# Mutating an antibody against a Bacteroides WxcM-like protein

The binder, an antibody Fv, covers a patch of the Bacteroides WxcM-like protein where a short helix, strands and loops present both charged and hydrophobic side chains. All structures and binding outcomes here are computed, not measured.

Target: MIENDVVIGNNVTVKCGVQIWDGIELEDGVMVGANTTFTNDMYPRSKNREWKLLKTKVCKGASIGAGTTILPGLVIGENAMIGAGSVVTKSVPAGEIWVGNPAKFLRKIDEQ

Starting design: VH: EVQLVESGGGLVQPGGSLRLSCAASGFTLSDYAIHWVRQAPGKGLEWVASIMLELRMTYYADSVKGRFTISADTSKNTAYLQMNSLRAEDTAVYYCARNKLPAEKYPFTPIAYWGQGTLVTVSS VL: DIQMTQSPSSLSASVGDRVTITCRASQSIRYSLAWYQQKPGKAPKLLIYSADDLESGVPSRFSGSRSGTDFTLTISSLQPEDFATYYCQQFYDYLYTFGQGTKVEIK

Backbone model:
Amino acid sequence: MIENDVVIGNNVTVKCGVQIWDGIELEDGVMVGANTTFTNDMYPRSKNREWKLLKTKVCKGASIGAGTTILPGLVIGENAMIGAGSVVTKSVPAGEIWVGNPAKFLRKIDEQ
Amino acid sequence: EVQLVESGGGLVQPGGSLRLSCAASGFTLSDYAIHWVRQAPGKGLEWVASIMLELRMTYYADSVKGRFTISADTSKNTAYLQMNSLRAEDTAVYYCARNKLPAEKYPFTPIAYWGQGTLVTVSS
Amino acid sequence: DIQMTQSPSSLSASVGDRVTITCRASQSIRYSLAWYQQKPGKAPKLLIYSADDLESGVPSRFSGSRSGTDFTLTISSLQPEDFATYYCQQFYDYLYTFGQGTKVEIK
Repeated sequence: MIENDVVIGNNVTVKCGVQIWDGIELEDGVMVGANTTFTNDMYPRSKNREWKLLKTKVCKGASIGAGTTILPGLVIGENAMIGAGSVVTKSVPAGEIWVGNPAKFLRKIDEQ
Repeated sequence: EVQLVESGGGLVQPGGSLRLSCAASGFTLSDYAIHWVRQAPGKGLEWVASIMLELRMTYYADSVKGRFTISADTSKNTAYLQMNSLRAEDTAVYYCARNKLPAEKYPFTPIAYWGQGTLVTVSS
Repeated sequence: DIQMTQSPSSLSASVGDRVTITCRASQSIRYSLAWYQQKPGKAPKLLIYSADDLESGVPSRFSGSRSGTDFTLTISSLQPEDFATYYCQQFYDYLYTFGQGTKVEIK
């Protein structure tokens, strides 16, 4: 399901069981694994007065493993990789691989 | 008190190079998105470049891509704009600017703090 | 690229007038629009963030609104110190863009 204010780039793959809410942007070449959850923390007025500033962006070439949970307002950097079943609580720098719950840096994509 | 102080502007010939500095105080540079925004004399605001150090992300306007490089030195709490292959149309006041909120949770916020600007004149 | 089309380019108004300035985004930017005031020889000053939220210390005569991709800055009762140029700016993506500016002149 994709809502009205969603921006999706070219050559994006979104596997089964993923819902794309307003405030989510997927750039070119992104892969989103099955049953990935983009959580939504948009409560007008009551708990987070900066909710209008929350936007999640999955940058060019990034890949998200199946069954991942991504908190609102995060950036998944260019070519970053998120391991399956992860819980992403912080933005992930470009070119890094993060895994776990909460997701933590594992290594850079091009490092041995 | 949040402050941004630009320096390094001046007169340079077309094809020349110049490096601008932005000394930050009252906050840790690496916690925020930092921008360069320019304004040609009598003209509007034009975004030039941005850096998000902790995300290892840099962005450039098409008009400067390949010629300008934004960088930062966290030990000096200072951002830089290296400008190469300068053209007359690069003549402007250059502002250093910082986003409203820390980028870790709020990577997309408006610019809230501006320096006073430094003038770059590119002329024969 | 997200284009911001700002209008008018200039206007003249009297003290006490209601002034309205508009920006249109070329695509949805949700609430990711800010308004700035710039006086001659000075850096811009943030007035409105997230489309309709007033920045701390900004007088309440300033307000913002959103209707789809159309955004409005309103000054409910123009004051002499409001003589300035006003810019909208999108911060929806990292390729920031500003409107062309609106110069407000006091009659």

Binder residues are marked HC (heavy chain) or LC (light chain) and numbered sequentially along each chain; unmarked residues are the target's. Each mutant is compared with the current lead, initially the starting design.

## HC K to T at position 105 and F to Q at position 108

In CDR-H3, HC K105 grazes L54 and G73, while HC F108 packs against K55, K57 and V75. What do smaller, polar replacements do?

Result: The pair is predicted to impair binding. Both new residues only brush the target. Lost aromatic packing is a plausible cause, though neither mutation is isolated.

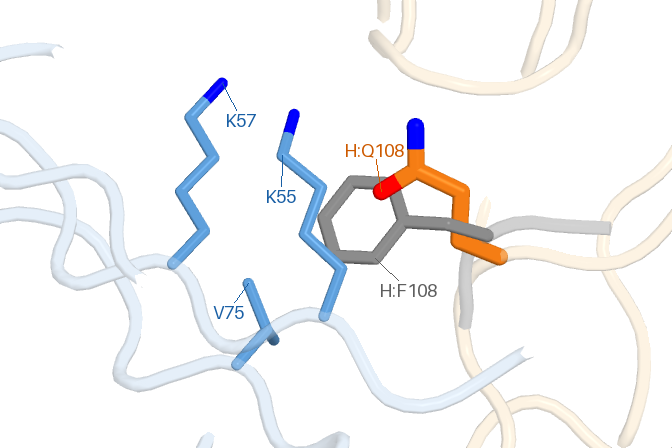
HC F to Q at position 108 beside K55, K57 and V75, with the old side chain gray, the new one orange and target residues blue. Each close-up shows one of several predicted models, with close polar atoms joined by dashes; the text follows the consensus of the predictions, so the two can differ.

## HC L to E at position 55

HC L55, in CDR-H2, rests on S91. How does an acid fare here?

Result: This mutant is predicted to improve binding and becomes the current lead. HC E55 still rests on S91, while HC L101 gains packing on E50, and HC K105 meets L54 and forms a salt bridge with D41. The benefit may therefore be indirect.

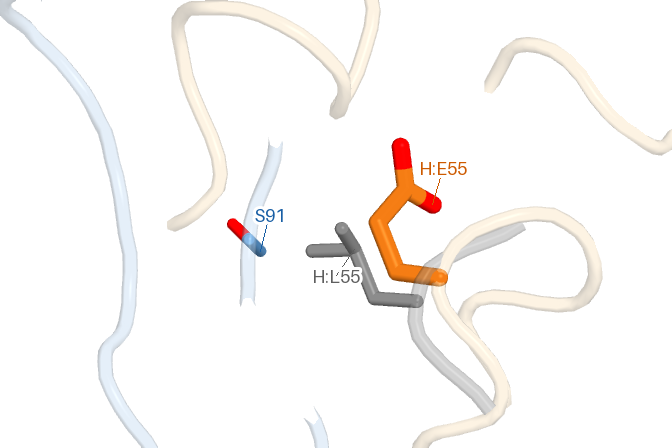
HC L to E at position 55 near S91, with the old binder laid onto the new pose.

## HC K to I at position 105

HC K105 now pairs with D41 and lies against L54. Can a hydrophobic residue substitute?

Result: The mutation is predicted to impair binding. Isoleucine barely reaches L54 and G73 and forms no salt bridge, suggesting that lysine's length and charge matter.

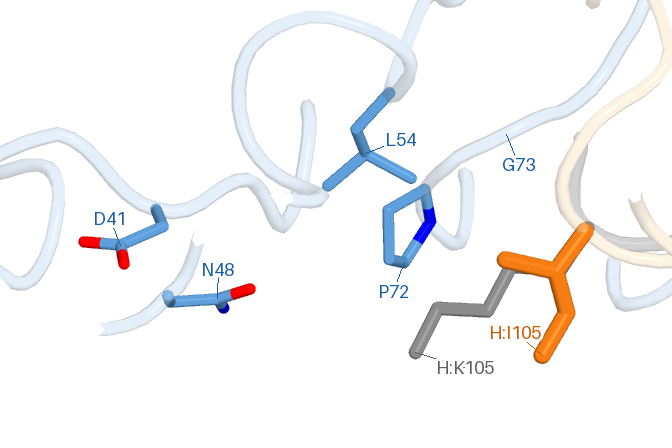
HC K to I at position 105 among D41, L54 and G73.

## LC S to N at position 28

In the current lead, LC S28 of CDR-L1 skims D5 and V7. What does a longer polar side chain do?

Result: Predicted binding is essentially unchanged, so serine stays. Asparagine hydrogen-bonds to D5 and packs on V7, and LC Y49 meets L53, but extra contacts need not bring a net gain.

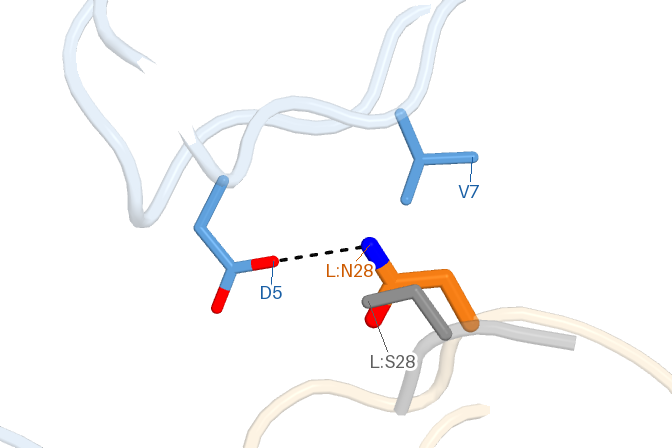
LC S to N at position 28 beside D5 and V7.

## HC P to E at position 107

HC P107, in CDR-H3, sits against G73 and V75. What follows from placing glutamate here?

Result: The mutation is predicted to impair binding severely, and the mutant cannot be placed reliably on the target. Proline probably shapes the loop while fitting a nonpolar spot unsuited to charge.

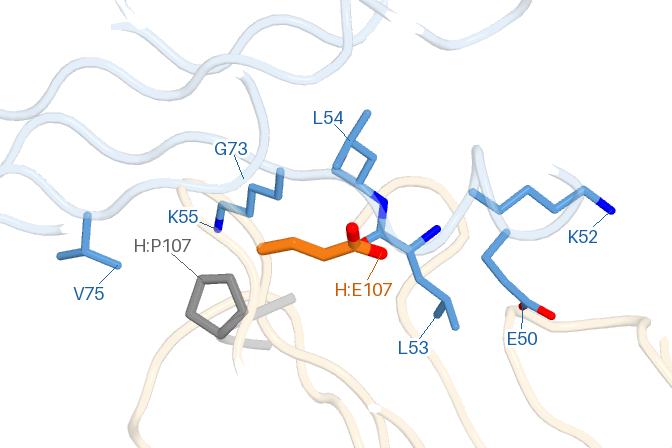
HC P to E at position 107 near G73 and V75, with the mutant laid onto the earlier pose.

## LC D to I at position 53 and Y to V at position 94

LC D53 in CDR-L2 forms a salt bridge with K52; LC Y94 in CDR-L3 grazes K57 and E78. How do branched hydrophobic residues compare?

Result: Together they are predicted to impair binding. Isoleucine only brushes R49 and K52, valine has no stable contact, and LC Y49 replaces LC S50 against L53. The missing salt bridge may contribute.

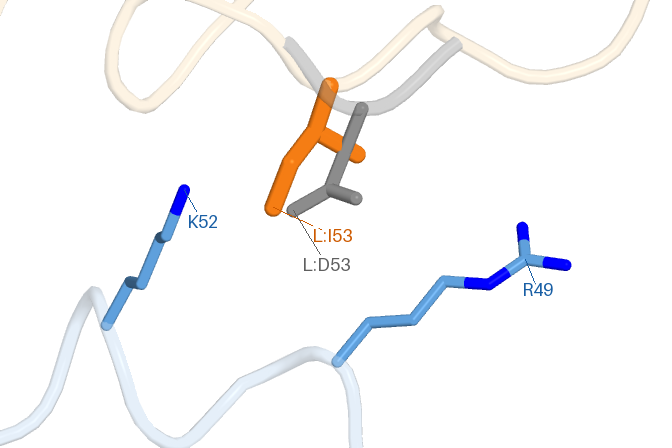
LC D to I at position 53 near R49 and K52.

## LC S to E at position 50

LC S50, in CDR-L2, nestles against K52 and L53. What happens with an acid beside that lysine?

Result: The mutant is predicted to impair binding greatly. Glutamate keeps both contacts, but HC E55 leaves S91, HC Y106 leaves E50, and LC Y31 leaves W51. The larger, charged side chain may push the binder out of position.

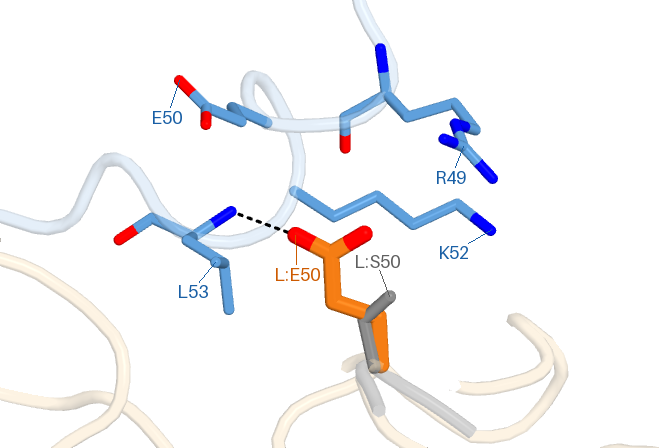
LC S to E at position 50 among R49, E50, K52 and L53.

## LC Y to M at position 31

LC Y31 of CDR-L1 lies against the helix at W51 and K52. Can flexible methionine do the same job?

Result: This mutation is predicted to impair binding. Methionine finds no lasting contact, and several other contacts loosen, although LC D53 gains a salt bridge with R49. A flat ring probably suits this surface better.

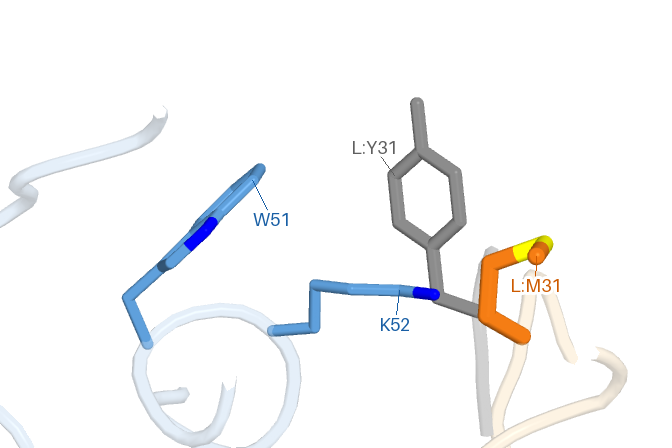
LC Y to M at position 31 beside W51 and K52.

## LC S to Y at position 28 and Y to Q at position 94

LC S28 lightly touches D5 and V7, as LC Y94 does K57 and E78. What comes of adding one ring and removing another?

Result: The pair is predicted to improve binding and becomes the current lead. LC Y28 hydrogen-bonds to D5 and packs on V7; LC Q94 packs and hydrogen-bonds with K57. LC R30 gains hydrogen bonds to the K52 and L54 backbone, while LC R66 loses its salt bridge with D5. Neither mutation can be credited alone.

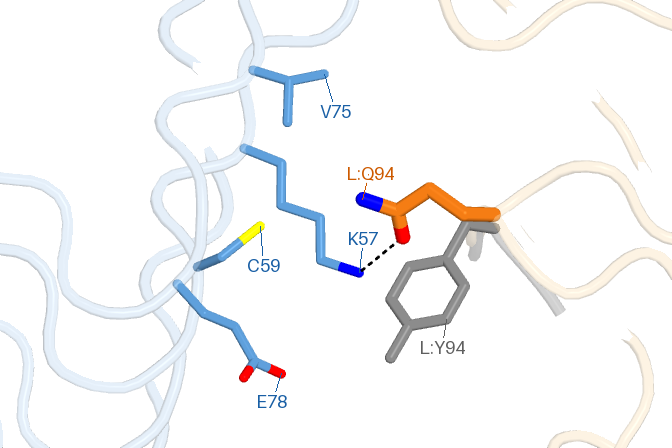
LC Y to Q at position 94 near K57 and E78.

## HC L to T at position 101

HC L101, in CDR-H3, leans on E50. How does smaller, polar threonine fare?

Result: It is predicted to impair binding. Threonine scarcely touches E50 and L53, and HC E55 leaves S91. Leucine's reach seems useful here.

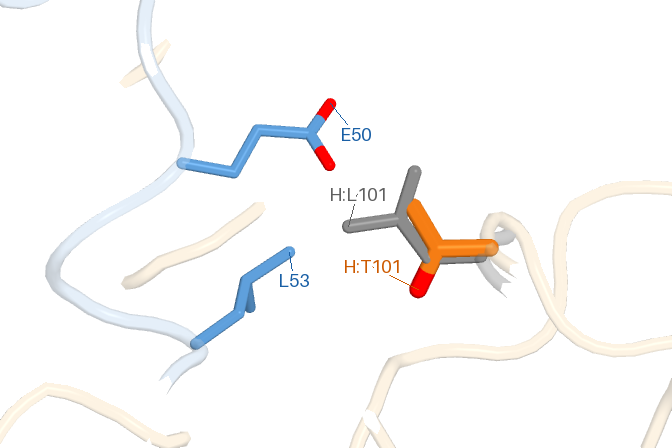
HC L to T at position 101 near E50 and L53.

## LC F to A at position 91

LC F91, in CDR-L3, packs against L53. What does removing its ring do?

Result: Predicted binding hardly changes, and the current lead stands. Alanine makes no stable contact, but LC Y28 packs on D5 and LC D93 pairs with K57, perhaps compensating.

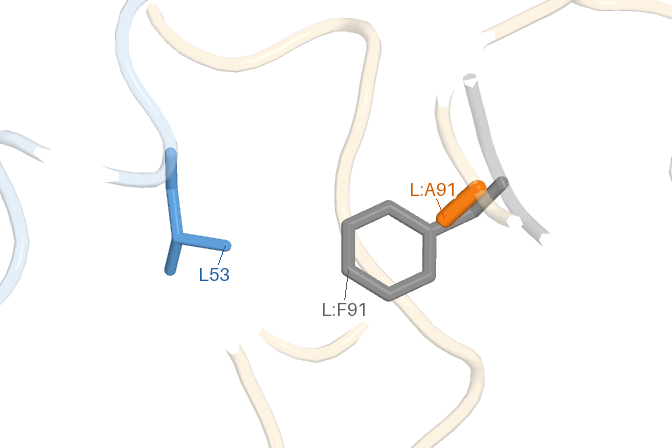
LC F to A at position 91 beside L53.

## HC P to D at position 107

HC P107 still rests on G73 and V75. How does the shorter acid behave?

Result: Aspartate is predicted to impair binding drastically, leaving no reliable binding pose. As with glutamate, the cause could be added charge, lost rigidity or both.

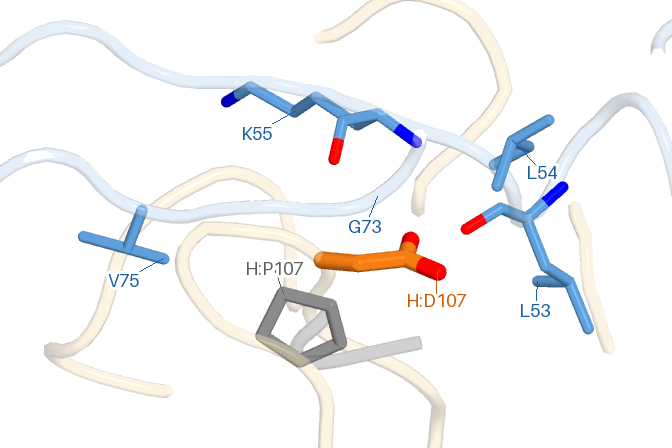
HC P to D at position 107 near G73 and V75, with the mutant laid onto the earlier pose.

## HC Y to L at position 106

HC Y106, in CDR-H3, covers L53 and L54. What happens when leucine meets these leucines?

Result: The mutant is predicted to impair binding sharply. Leucine touches both, but HC K105 loses D41 and L54, and HC E55 loses S91. Tyrosine may hold the surrounding loop in place.

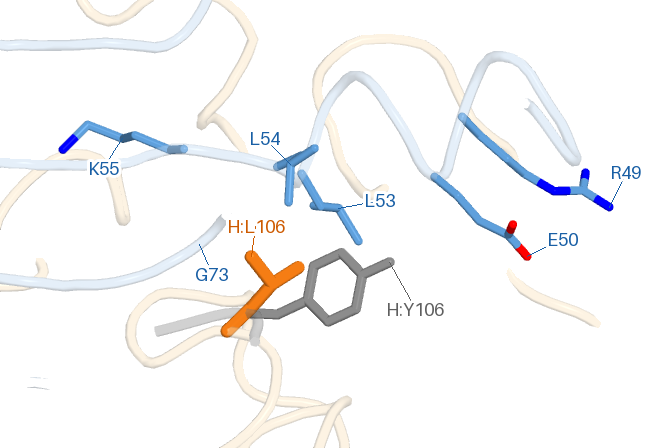
HC Y to L at position 106 beside L53 and L54.

## LC R to W at position 30 and D to W at position 53

LC R30 in CDR-L1 pairs with D5, touches G23 and hydrogen-bonds to the K52 and L54 backbone; LC D53 pairs with K52. How do large rings compare?

Result: These mutations are predicted to impair binding. Both tryptophans pack broadly around the helix, but the old salt bridges and hydrogen bonds vanish. Added bulk apparently cannot replace them, though each mutation's share is unknown.

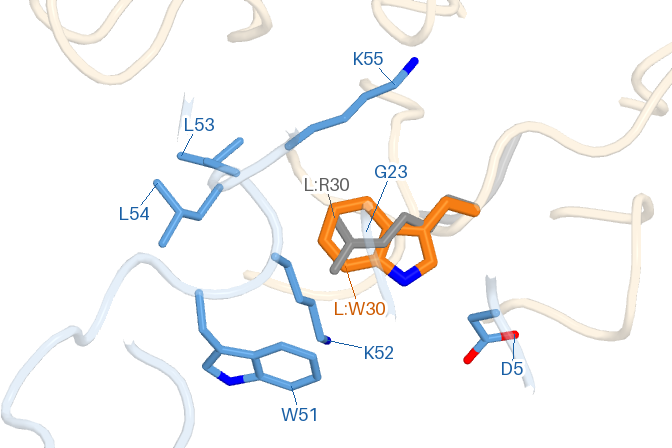
LC R to W at position 30 among D5, G23, K52 and L54.

## HC Y to M at position 106 and LC Y to N at position 92

HC Y106 covers L53 and L54; LC Y92 in CDR-L3 packs on E25 and K55, with a backbone hydrogen bond to K55. What follows when both rings go?

Result: The pair is predicted to impair binding heavily. Methionine shifts to K55 and G73, asparagine hydrogen-bonds with K55 and K57, and HC K105 loses D41. This echoes the leucine mutant at HC position 106, but either mutation could contribute.

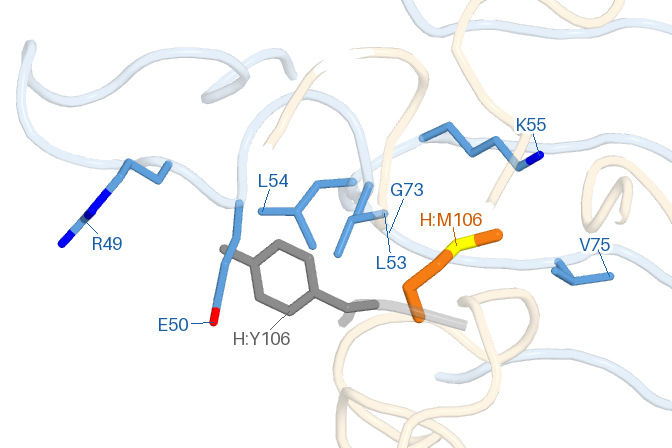
HC Y to M at position 106 near L53, L54, K55 and G73.

## HC F to Y at position 108 and LC Y to D at position 28

HC F108 packs on K55, K57 and V75; LC Y28 engages D5 and V7. What do an added hydroxyl and an acid do?

Result: The combination is predicted to impair binding. HC Y108 keeps the same partners, whereas LC D28 disengages and LC R30 loses G23 and K52. Repulsion from D5 is a plausible but unisolated cause.

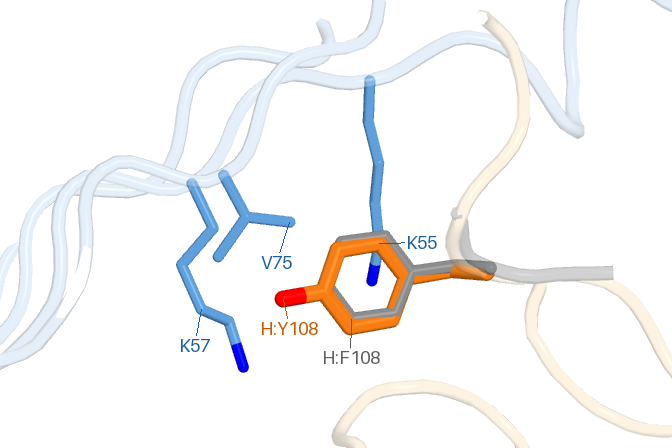
HC F to Y at position 108 against K55, K57 and V75.

## LC Y to H at position 31

LC Y31 lies against W51 and K52. How does a smaller ring fare?

Result: Predicted binding stays about level, so tyrosine remains. Histidine packs on K52 and hydrogen-bonds to its backbone, and LC D53 pairs with R49, possibly offsetting contacts lost by LC R30.

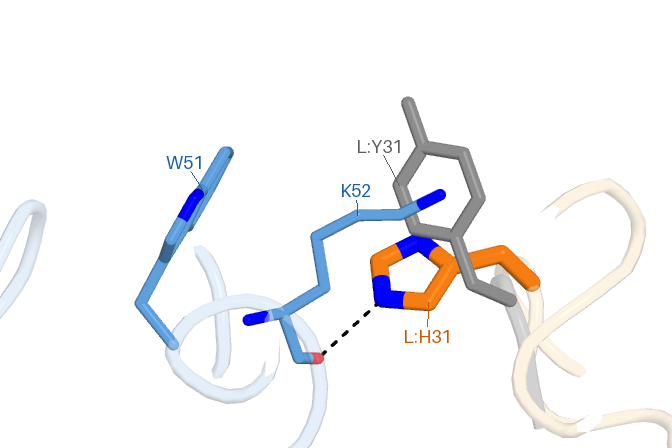
LC Y to H at position 31 beside W51 and K52.

## The overall best design

The best design carries HC L to E at position 55, LC S to Y at position 28 and LC Y to Q at position 94. Together they are predicted to improve binding greatly over the start, with a confidently modelled interface.

Final design: VH: EVQLVESGGGLVQPGGSLRLSCAASGFTLSDYAIHWVRQAPGKGLEWVASIMLEERMTYYADSVKGRFTISADTSKNTAYLQMNSLRAEDTAVYYCARNKLPAEKYPFTPIAYWGQGTLVTVSS VL: DIQMTQSPSSLSASVGDRVTITCRASQYIRYSLAWYQQKPGKAPKLLIYSADDLESGVPSRFSGSRSGTDFTLTISSLQPEDFATYYCQQFYDQLYTFGQGTKVEIK

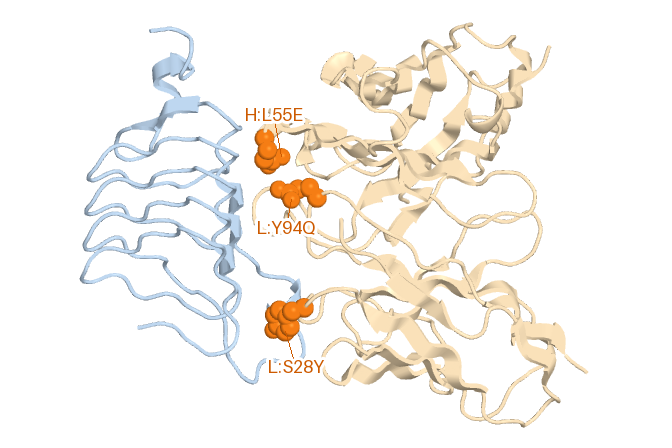
The final complex, with the target pale blue, the binder pale orange and mutated side chains as orange spheres.

## What this target wants

The predictions favor a CDR-H3 with leucine at HC 101 against E50, lysine at HC 105 for D41, tyrosine at HC 106 over L53 and L54, and proline at HC 107 against G73 and V75. An aromatic HC 108 probably suits K55, K57 and V75. In CDR-H2, glutamate is preferred to leucine at HC 55.

Around the helix, they favor a small residue at LC 50 and a ring at LC 31, and probably arginine at LC 30 for D5 and aspartate at LC 53 for K52. LC Y28 and LC Q94 are favored as a pair, while the ring at LC 91 appears dispensable.

Above all, the predictions argue against acids at HC 107, glutamate at LC 50 and nonaromatic replacements at HC 106, and they caution against trading salt bridges for hydrophobic bulk.